A nanobody against a bacterial death-on-curing toxin, one mutation at a time

The target is a bacterial toxin of the death-on-curing family, the toxic half of a type II toxin-antitoxin pair, in which a partner antitoxin normally holds the toxin in check. The sequence used here may be only one domain of the full protein.

Target sequence: MNAEQPEFLFREILDVLQERSLHLFGGLRGVRDDGLIHSALASAENALFYGGGDLFDVAAAYAFHLAQAQAFFDGNKRTAVAAMLVFLEGNGVHVSNTHDDAIYDAIIAFAERRMGKAELAAFLRQSAGQM

The binder is a nanobody, a single antibody domain of 117 residues that reaches its target mainly through three variable loops, CDR1, CDR2 and CDR3. Residues are numbered by simple count along each chain, not by an antibody numbering scheme.

Starting nanobody: QVQLAESGGGLVQPGGSLRLSCSASGGIDSFAAVGWYRQAPGKQRELVASIFILYGDLTNYADSVKGRFTISRDNVEKRVYLEMNNLKPEDTAVYYCNARRNGREYWGQGTQVTVSS

In silico complex, binder last:
Amino acid sequence: MNAEQPEFLFREILDVLQERSLHLFGGLRGVRDDGLIHSALASAENALFYGGGDLFDVAAAYAFHLAQAQAFFDGNKRTAVAAMLVFLEGNGVHVSNTHDDAIYDAIIAFAERRMGKAELAAFLRQSAGQM
Amino acid sequence: QVQLAESGGGLVQPGGSLRLSCSASGGIDSFAAVGWYRQAPGKQRELVASIFILYGDLTNYADSVKGRFTISRDNVEKRVYLEMNNLKPEDTAVYYCNARRNGREYWGQGTQVTVSS
């Protein structure tokens, strides 16, 4: 295990991200099942440890697992998108297309199983390196 | 060998204010997140406030302290502060600084805050 692993998301930052989403779009604050959140976070970390994945694989896994878990009362999809972006930014990666609609549409495709985690990672990787 | 140091605790009357300070060997700015936790006798340690340094200094607060406490970071002094206003007896606890980076978590020794008439 190398000591230079990425900075993984902290459980409590998700509460901040949910609250910001609800401020803009409404909905019930709070967590339906905290165990599902912890499971989603662990699953995303495993994208690095078990697949030789990079930061984009982890980011996509955060988005996928948090959106799919439905662990918050409201704001699950938007919180998942925010978590993905916050993880990348916290690790020094900026996605050049900052319009929420394109990234949000990608997350919707994930939730509807029209796009896999690998495809989302590729999208993010391309968006971070684009001109 | 990270060492966290808290200061600013003490005895204060209800309605009073205190400012807690946390510093780290090597600088507090090197951490991804810094938080304040508290533990009253016979109770579990609970989160009070967090500042997410790597994430634009976003802050999070426990519901019981919102509007009364403020967590902040000072870039010049390289410290994280917890400004505690309108203190109540139920805020009495040992307050701990917590810092996290690289999947590791570090704790200070704690500073006592006592709010009593």
């Amino acid at each position: 295990m190398n000591a230079e692993q990425p900075e993984f998301l902290f459980r409590e930052i998700l509460d901040v991200l949910q609250e910001r989403s609800l401020h803009l779009f409404g909905g019930l604050r709070g967590v339906r099942d905290d165990g599902l959140i912890h499971s989603a976070l662990a699953s995303a970390e495993n994208a690095l440890f078990y697949g030789g994945g990079d930061l984009f694989d982890v980011a996509a896994a955060y988005a996928f697992h948090l959106a799919q878990a439905q662990a918050f009362f409201d704001g699950n999809k938007r919180t998942a998108v925010a978590a993905m972006l916050v993880f990348l930014e916290g690790n020094g990666v900026h996605v050049s297309n900052t319009h929420d609609d394109a990234i949000y549409d990608a997350i919707i495709a994930f939730a509807e199983r029209r796009m896999g985690k690998a495809e989302l990672a590729a999208f993010l990787r391309q968006s971070a390196g684009q001109m | 060998q990270v060492q966290l140091a808290e200061s600013g605790g003490g005895l204060v009357q209800p309605g009073g204010s205190l400012r807690l300070s946390c510093s780290a060997s090597g600088g507090i700015d090197s951490f991804a997140a810094v938080g304040w936790y508290r533990q009253a006798p016979g109770k579990q340690r609970e989160l009070v406030a967090s500042i997410f340094i790597l994430y634009g200094d976003l802050t999070n607060y426990a519901d019981s302290v919102k509007g009364r406490f403020t967590i902040s970071r000072d870039n010049v002094e390289k410290r994280v502060y917890l400004e505690m206003n309108n203190l109540k007896p139920e805020d009495t606890a040992v307050y701990y600084c917590n810092a996290r980076r690289n999947g590791r978590e570090y704790w200070g020794q704690g500073t006592q805050v006592t709010v009593s008439s």

The site on the target combines a loop with the faces of nearby helices. The loop supplies Glu7, Phe8, Leu9 and Phe10. The helices supply Glu12, Ile13, Val16, Leu17, Glu19 and Arg20, and, from further along the chain, Val86, Phe87, Gly90 and Asn91. Arg29 lies at the edge, in another loop. The surface is therefore a greasy patch, centred on Phe10, Ile13 and Val86, with acidic groups around it.

In the starting model, CDR2 covers much of this patch. The binder's Phe52 lies against the target's Phe10, Glu12 and Ile13, while its Tyr55 reaches Phe10, Ile13, Val86 and Gly90. From CDR1, Ala32 and Ala33 meet Phe10. From CDR3, Arg100 forms a salt bridge with Glu12, and the backbone of Asn102 hydrogen-bonds to Glu7. In the framework, the binder's Asp63 pairs with the target's Arg29, and its Lys66 with Glu19.

The structures are computed models, and every statement about binding rests on computed interface scores, not on laboratory measurement. Each trial changes the best design so far, called the reference, and a variant replaces the reference only if it is predicted to bind better.

The first trial is F52Y, in CDR2. Phe52 rests on the target's Phe10, Glu12 and Ile13. In terms of binding the target, F52Y presumably makes the binder inferior to the reference, which stays as it is. Tyr52 keeps all three contacts and adds a hydrogen bond to Glu12, and the neighbouring Tyr55 gains contact with Leu9. The contacts alone do not explain the loss; one possibility is that the added hydroxyl pays a cost for leaving water that its new bond does not repay.

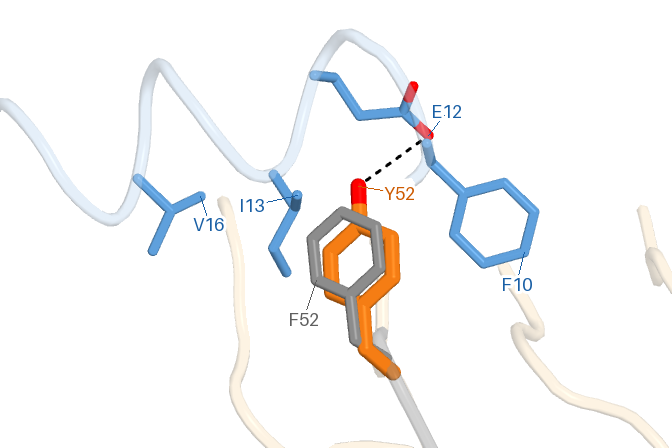
Close-up of F52Y, with the old side chain in gray, the new one in orange, and the target's Phe10, Glu12, Ile13 and Val16 in blue. Here and below, any dashes link polar atoms that lie close in one sampled model; the text counts only contacts that most of the models share.

The second trial, F52L, replaces the same ring with a smaller, branched side chain that is still hydrophobic. If F52L is introduced, the predicted verdict for binding is a severe impairment, and Phe52 remains. The model no longer places the binder reliably, so no new contacts can be read from it. Leucine keeps the greasy character but loses the flat aromatic ring, which suggests that the ring itself matters beside Phe10 and Ile13.

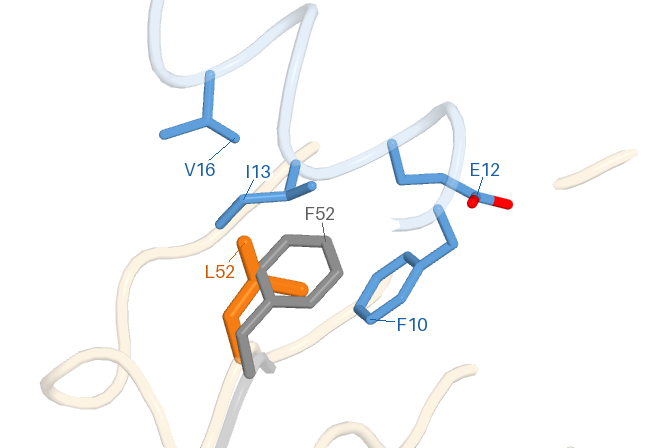
Close-up of F52L, with the target's Phe10, Glu12, Ile13 and Val16.

The third trial moves along CDR2 to Y55K. Tyr55 lies over the target's Phe10, Ile13, Val86 and Gly90, in the middle of the greasy patch. The Y55K variant, set against the reference, is predicted to be a far weaker binder of the target, and it is set aside. Here too the model gives no dependable placement. A likely reason is that lysine brings a positive charge to a place lined mostly by hydrophobic side chains.

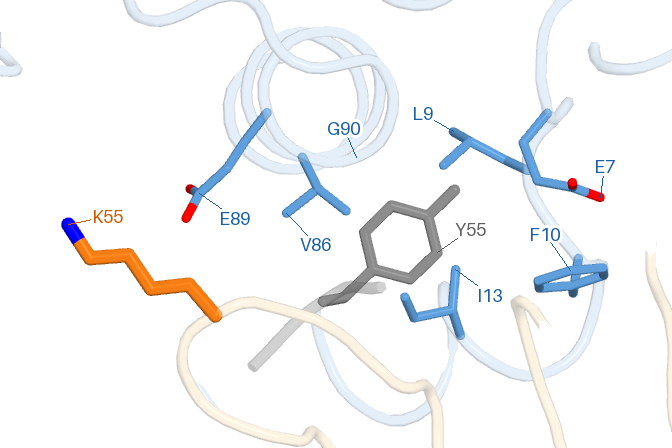
Close-up of Y55K, the variant laid onto the earlier design's pose, with the target's Glu7, Leu9, Phe10, Ile13, Val86, Glu89 and Gly90.

The fourth trial is L54K, next door in CDR2. Leu54 touches the target's Glu7 and Gly90, so a hydrophobic side chain sits beside an acidic one. L54K may render the binder more potent at binding the target than the reference, according to the prediction, and it becomes the new reference. Lys54 forms a salt bridge with Glu7. The probable gain is one of charge: a positive group now faces a negative one.

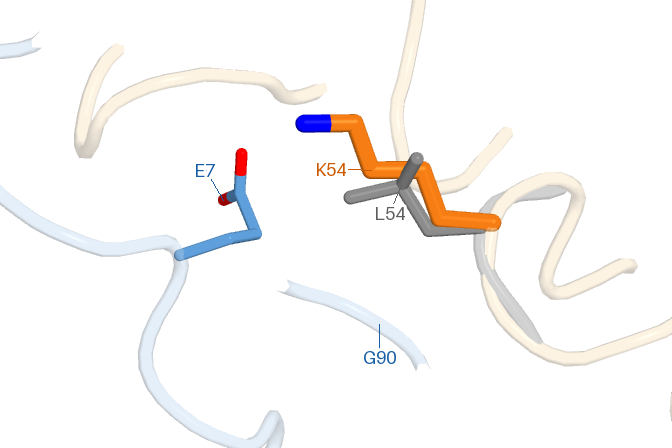
Close-up of L54K, with the target's Glu7 and Gly90.

The fifth trial, T59L, is made in the design that carries Lys54. Thr59, near the end of CDR2, makes only a faint contact with the target's Val16. If T59L is tested, it should come out about level with the reference, so Thr59 is kept. Leu59 makes the same faint contact. The side chain is greasier, but it seems to lie too far from the target for that to count.

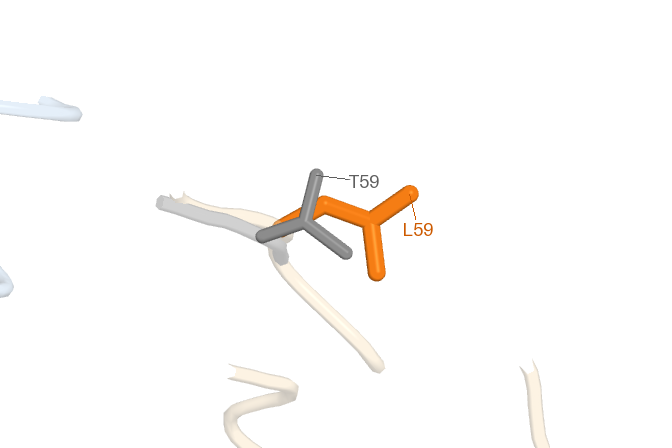
Close-up of T59L, where no target residue is close enough to be drawn.

The sixth trial is A32G, in CDR1. Ala32 sits against the target's Glu7 and Phe10. In terms of binding the target, A32G is predicted to make the binder inferior to the reference, which is unchanged. Gly32 retains only slight contact with the same two residues. Glycine has no side chain, so the likely loss is the small hydrophobic contact that alanine's methyl group provides.

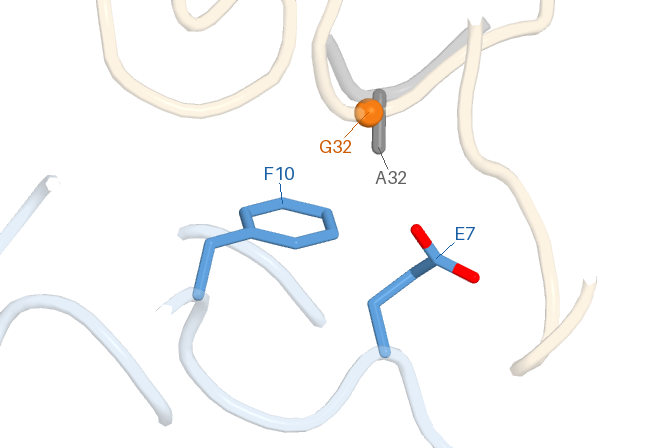
Close-up of A32G, with the target's Glu7 and Phe10.

The seventh trial is S50G, at the start of CDR2. Ser50 lies at the margin of the interface, with a marginal contact to the target's Glu12. If S50G is introduced, the predicted verdict for binding is impairment, and Ser50 stays. Gly50 has no lasting contact with the target. So small a lost contact hardly accounts for the result; glycine's greater backbone flexibility may also loosen the loop.

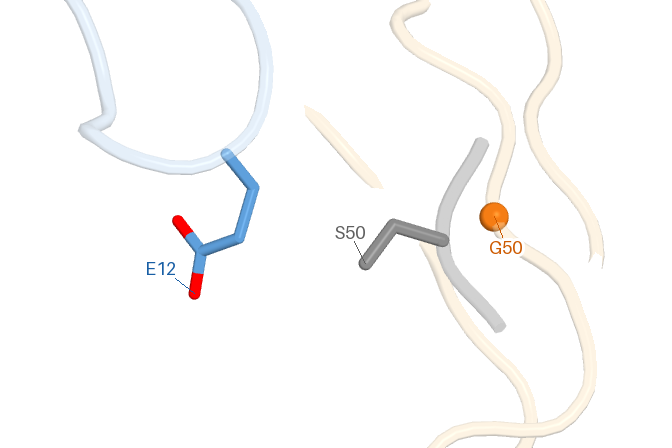
Close-up of S50G, with the target's Glu12.

The eighth trial returns to position 59 with T59F, which puts a large aromatic ring where Thr59 only grazes the target's Val16. The T59F variant, set against the reference, is predicted to be a roughly equivalent binder of the target, and it is not carried forward. Phe59 also does no more than graze Val16, while the neighbouring Leu58 loses its contact with Arg20. As with leucine, the added bulk appears to find little of the target to rest on.

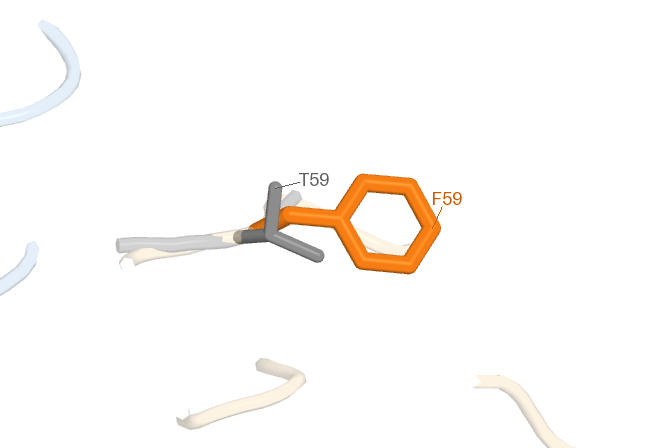
Close-up of T59F, where no target residue is close enough to be drawn.

The ninth trial is A32S, which adds a hydroxyl to the small CDR1 side chain that touches the target's Glu7 and Phe10. A32S may render the binder much less potent at binding the target than the reference, by the model's estimate, and Ala32 remains. Yet Ser32 keeps both contacts and gains a hydrogen bond to Glu7. The contacts therefore do not explain the size of the drop. A polar group placed against Phe10 may be part of it, but this is a tentative reading.

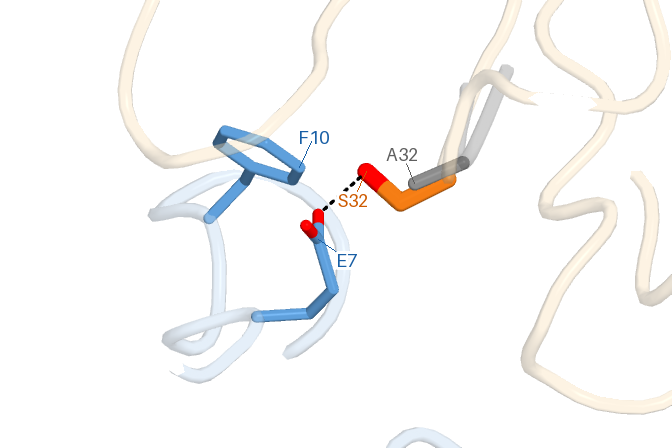
Close-up of A32S, with the target's Glu7 and Phe10.

The tenth trial, A32M, tries a long, flexible, hydrophobic side chain at the same position, against the same two target residues, Glu7 and Phe10. If A32M is tested, it should come out far behind the reference, which again stands. The model loses its firm placement of the binder. Methionine is much bulkier than alanine, so a plausible reason is that there is too little room for it here.

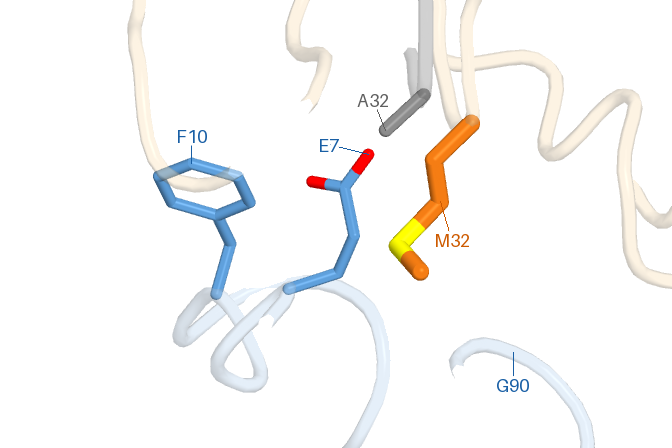
Close-up of A32M, with the target's Glu7, Phe10 and Gly90.

The eleventh trial is R100V, in CDR3. Arg100 does two things at once: it lies along the target's Phe10 and forms a salt bridge with Glu12. In terms of binding the target, R100V presumably makes the binder greatly inferior to the reference, and Arg100 is retained. No trustworthy arrangement of the interface emerges for Val100. Valine is short and uncharged, so it cannot form the salt bridge with Glu12, and this is the likeliest cause.

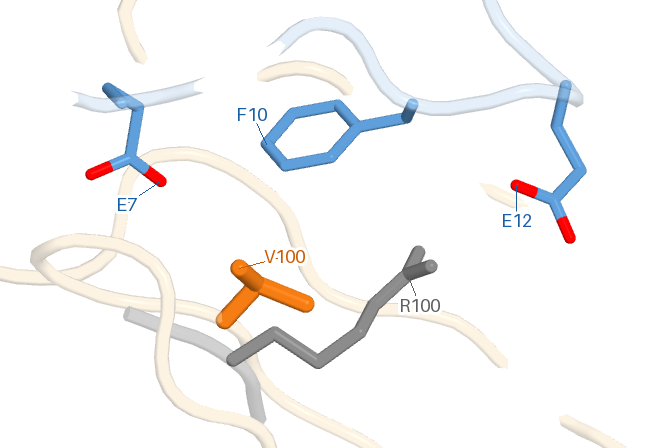
Close-up of R100V, with the target's Glu7, Phe10 and Glu12.

The twelfth trial, R100Y, offers the same position a large aromatic side chain, which could in principle rest on Phe10 but carries no positive charge for Glu12. If R100Y is introduced, the predicted verdict for binding is a severe impairment, and the reference does not change. The placement is again too uncertain to read contacts from. Since valine and tyrosine differ in size and shape but both lack the charge, the two results together point to the pairing with Glu12.

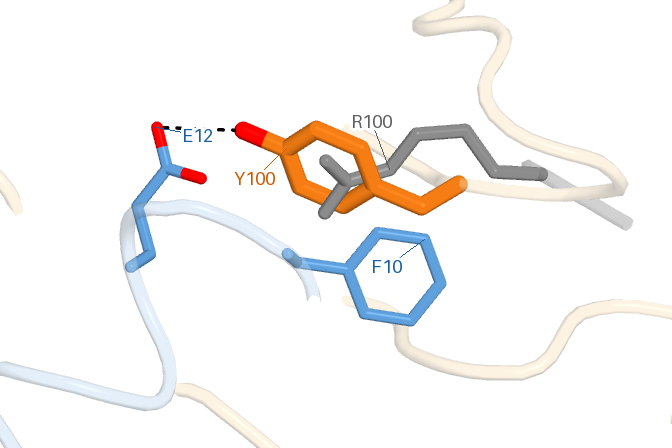
Close-up of R100Y, with the target's Phe10 and Glu12.

The thirteenth trial is Y55F. With Lys54 in place, Tyr55 touches the target's Leu9, Phe10, Ile13, Val86 and Gly90, and its side chain hydrogen-bonds to the backbone of Glu7. The mutation removes only the hydroxyl. The Y55F variant, set against the reference, is predicted to be a stronger binder of the target, and it becomes the new reference. Phe55 keeps all five contacts and also lies against Glu7, though the hydrogen bond is gone. A plain reading is that a fully hydrophobic ring suits this greasy patch better than one with a polar group to satisfy.

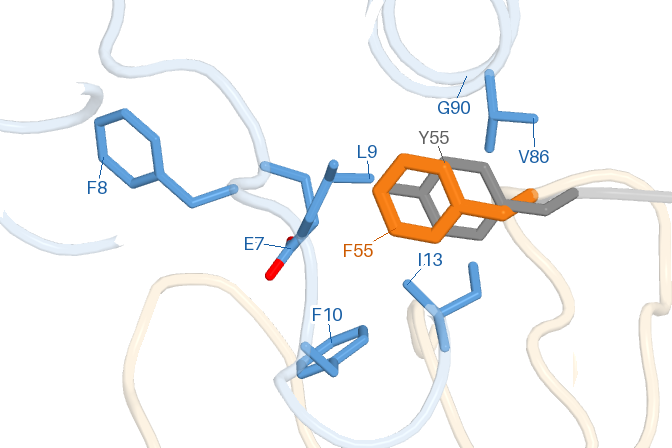
Close-up of Y55F, with the target's Glu7, Phe8, Leu9, Phe10, Ile13, Val86 and Gly90.

The fourteenth trial repeats F52Y, now in the design with Lys54 and Phe55. Phe52 still covers the target's Phe10, Glu12 and Ile13. F52Y may render the binder about equally potent at binding the target, relative to the reference, so the prediction gives no cause to adopt it. Tyr52 keeps the three contacts and adds a hydrogen bond to Glu12, just as in the first trial. There the same mutation was predicted to be harmful; its cost seems to depend on the neighbouring residues, and the contacts do not show why.

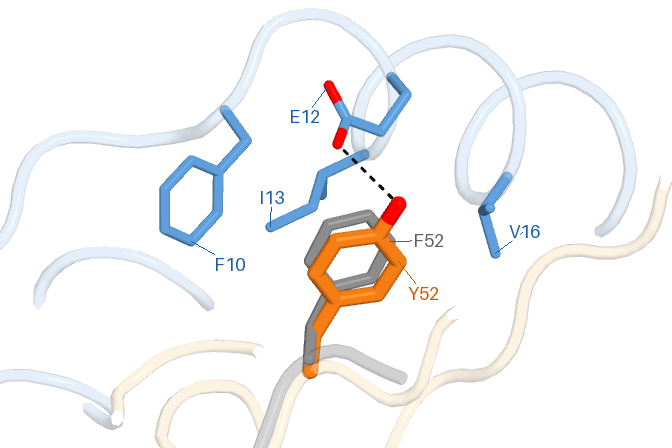
Close-up of F52Y in the later design, with the target's Phe10, Glu12, Ile13 and Val16.

The fifteenth trial is F55R. Phe55 touches the target's Glu7, Leu9, Phe10, Ile13, Val86 and Gly90, more target residues than any other side chain in the binder. If F55R is tested, it should come out far behind the reference, and Phe55 stays. Arg55 keeps Ile13, Val86 and Gly90 but loses Glu7, Leu9 and Phe10, and the neighbouring Lys54 loses its contact with Glu7. A charged side chain is probably a poor replacement for a ring on so hydrophobic a surface.

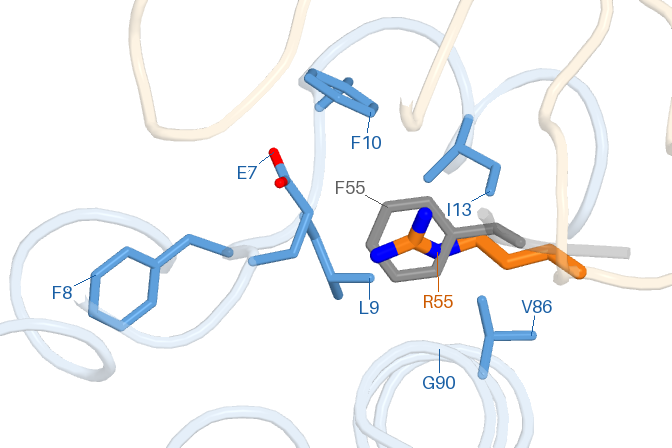
Close-up of F55R, with the target's Glu7, Phe8, Leu9, Phe10, Ile13, Val86 and Gly90.

The sixteenth trial, F55K, puts lysine in place of the same ring and its six contacts. In terms of binding the target, F55K is predicted to make the binder far inferior to the reference, which is kept. The model does not settle on a believable placement. Lysine also fared badly here when Leu54 was still present, so the trouble does not depend on having Lys54 next door; a positive charge over the greasy patch fits both results.

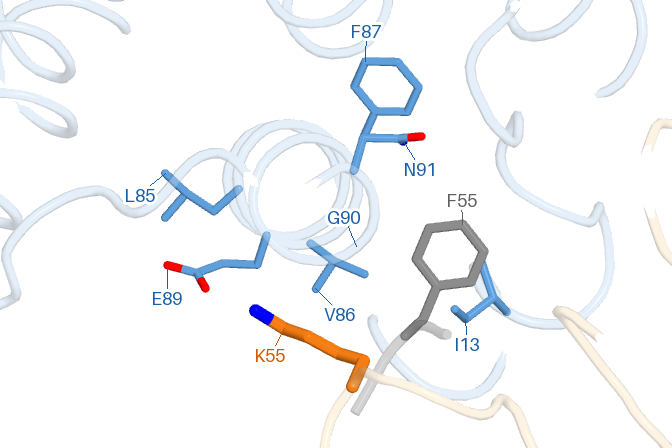
Close-up of F55K, the variant laid onto the earlier design's pose, with the target's Ile13, Leu85, Val86, Phe87, Glu89, Gly90 and Asn91.

The best design overall is thus the starting nanobody with two mutations, L54K and Y55F, and it is predicted to bind far better than the start.

Final nanobody: QVQLAESGGGLVQPGGSLRLSCSASGGIDSFAAVGWYRQAPGKQRELVASIFIKFGDLTNYADSVKGRFTISRDNVEKRVYLEMNNLKPEDTAVYYCNARRNGREYWGQGTQVTVSS

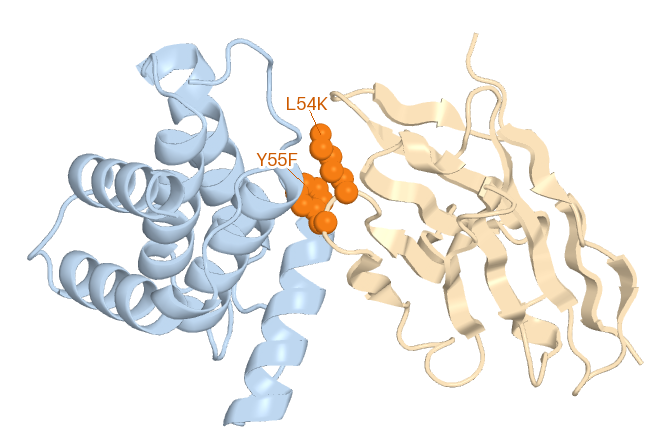
The whole final complex, with the target in pale blue, the binder in pale orange, and the side chains that differ from the start, at positions 54 and 55, as orange spheres.

What this target wants, so far as the predictions go, is a greasy, aromatic centre with charges placed to match at its edge. At position 55 they favor phenylalanine over tyrosine, and both lysine and arginine should be avoided there. Position 52 also calls for an aromatic ring: phenylalanine is the safer choice, tyrosine is tolerated once Lys54 and Phe55 are present, and leucine is strongly disfavored.

Around that centre, the predictions favor positive charge facing the target's acidic residues. Arginine at position 100 pairs with Glu12, and neither valine nor tyrosine replaces it. Lysine at position 54 is favored over leucine, the only alternative seen; it forms a salt bridge with Glu7 when first introduced, though in the final model it is only in contact with Glu7 and Gly90.

Position 32 wants alanine: glycine is predicted to be worse, and serine and methionine much worse. Serine at position 50 is better kept than exchanged for glycine. Position 59 has little influence, at least for leucine and phenylalanine. Other contacts, such as Asp63 with Arg29 and Lys66 with Glu19, persist in the final model, but no trial tests them, so their importance remains open. The broader caution is that an extra hydrogen bond is no guarantee of a better prediction: serine at 32 and tyrosine at 52 each gain one without improving the design.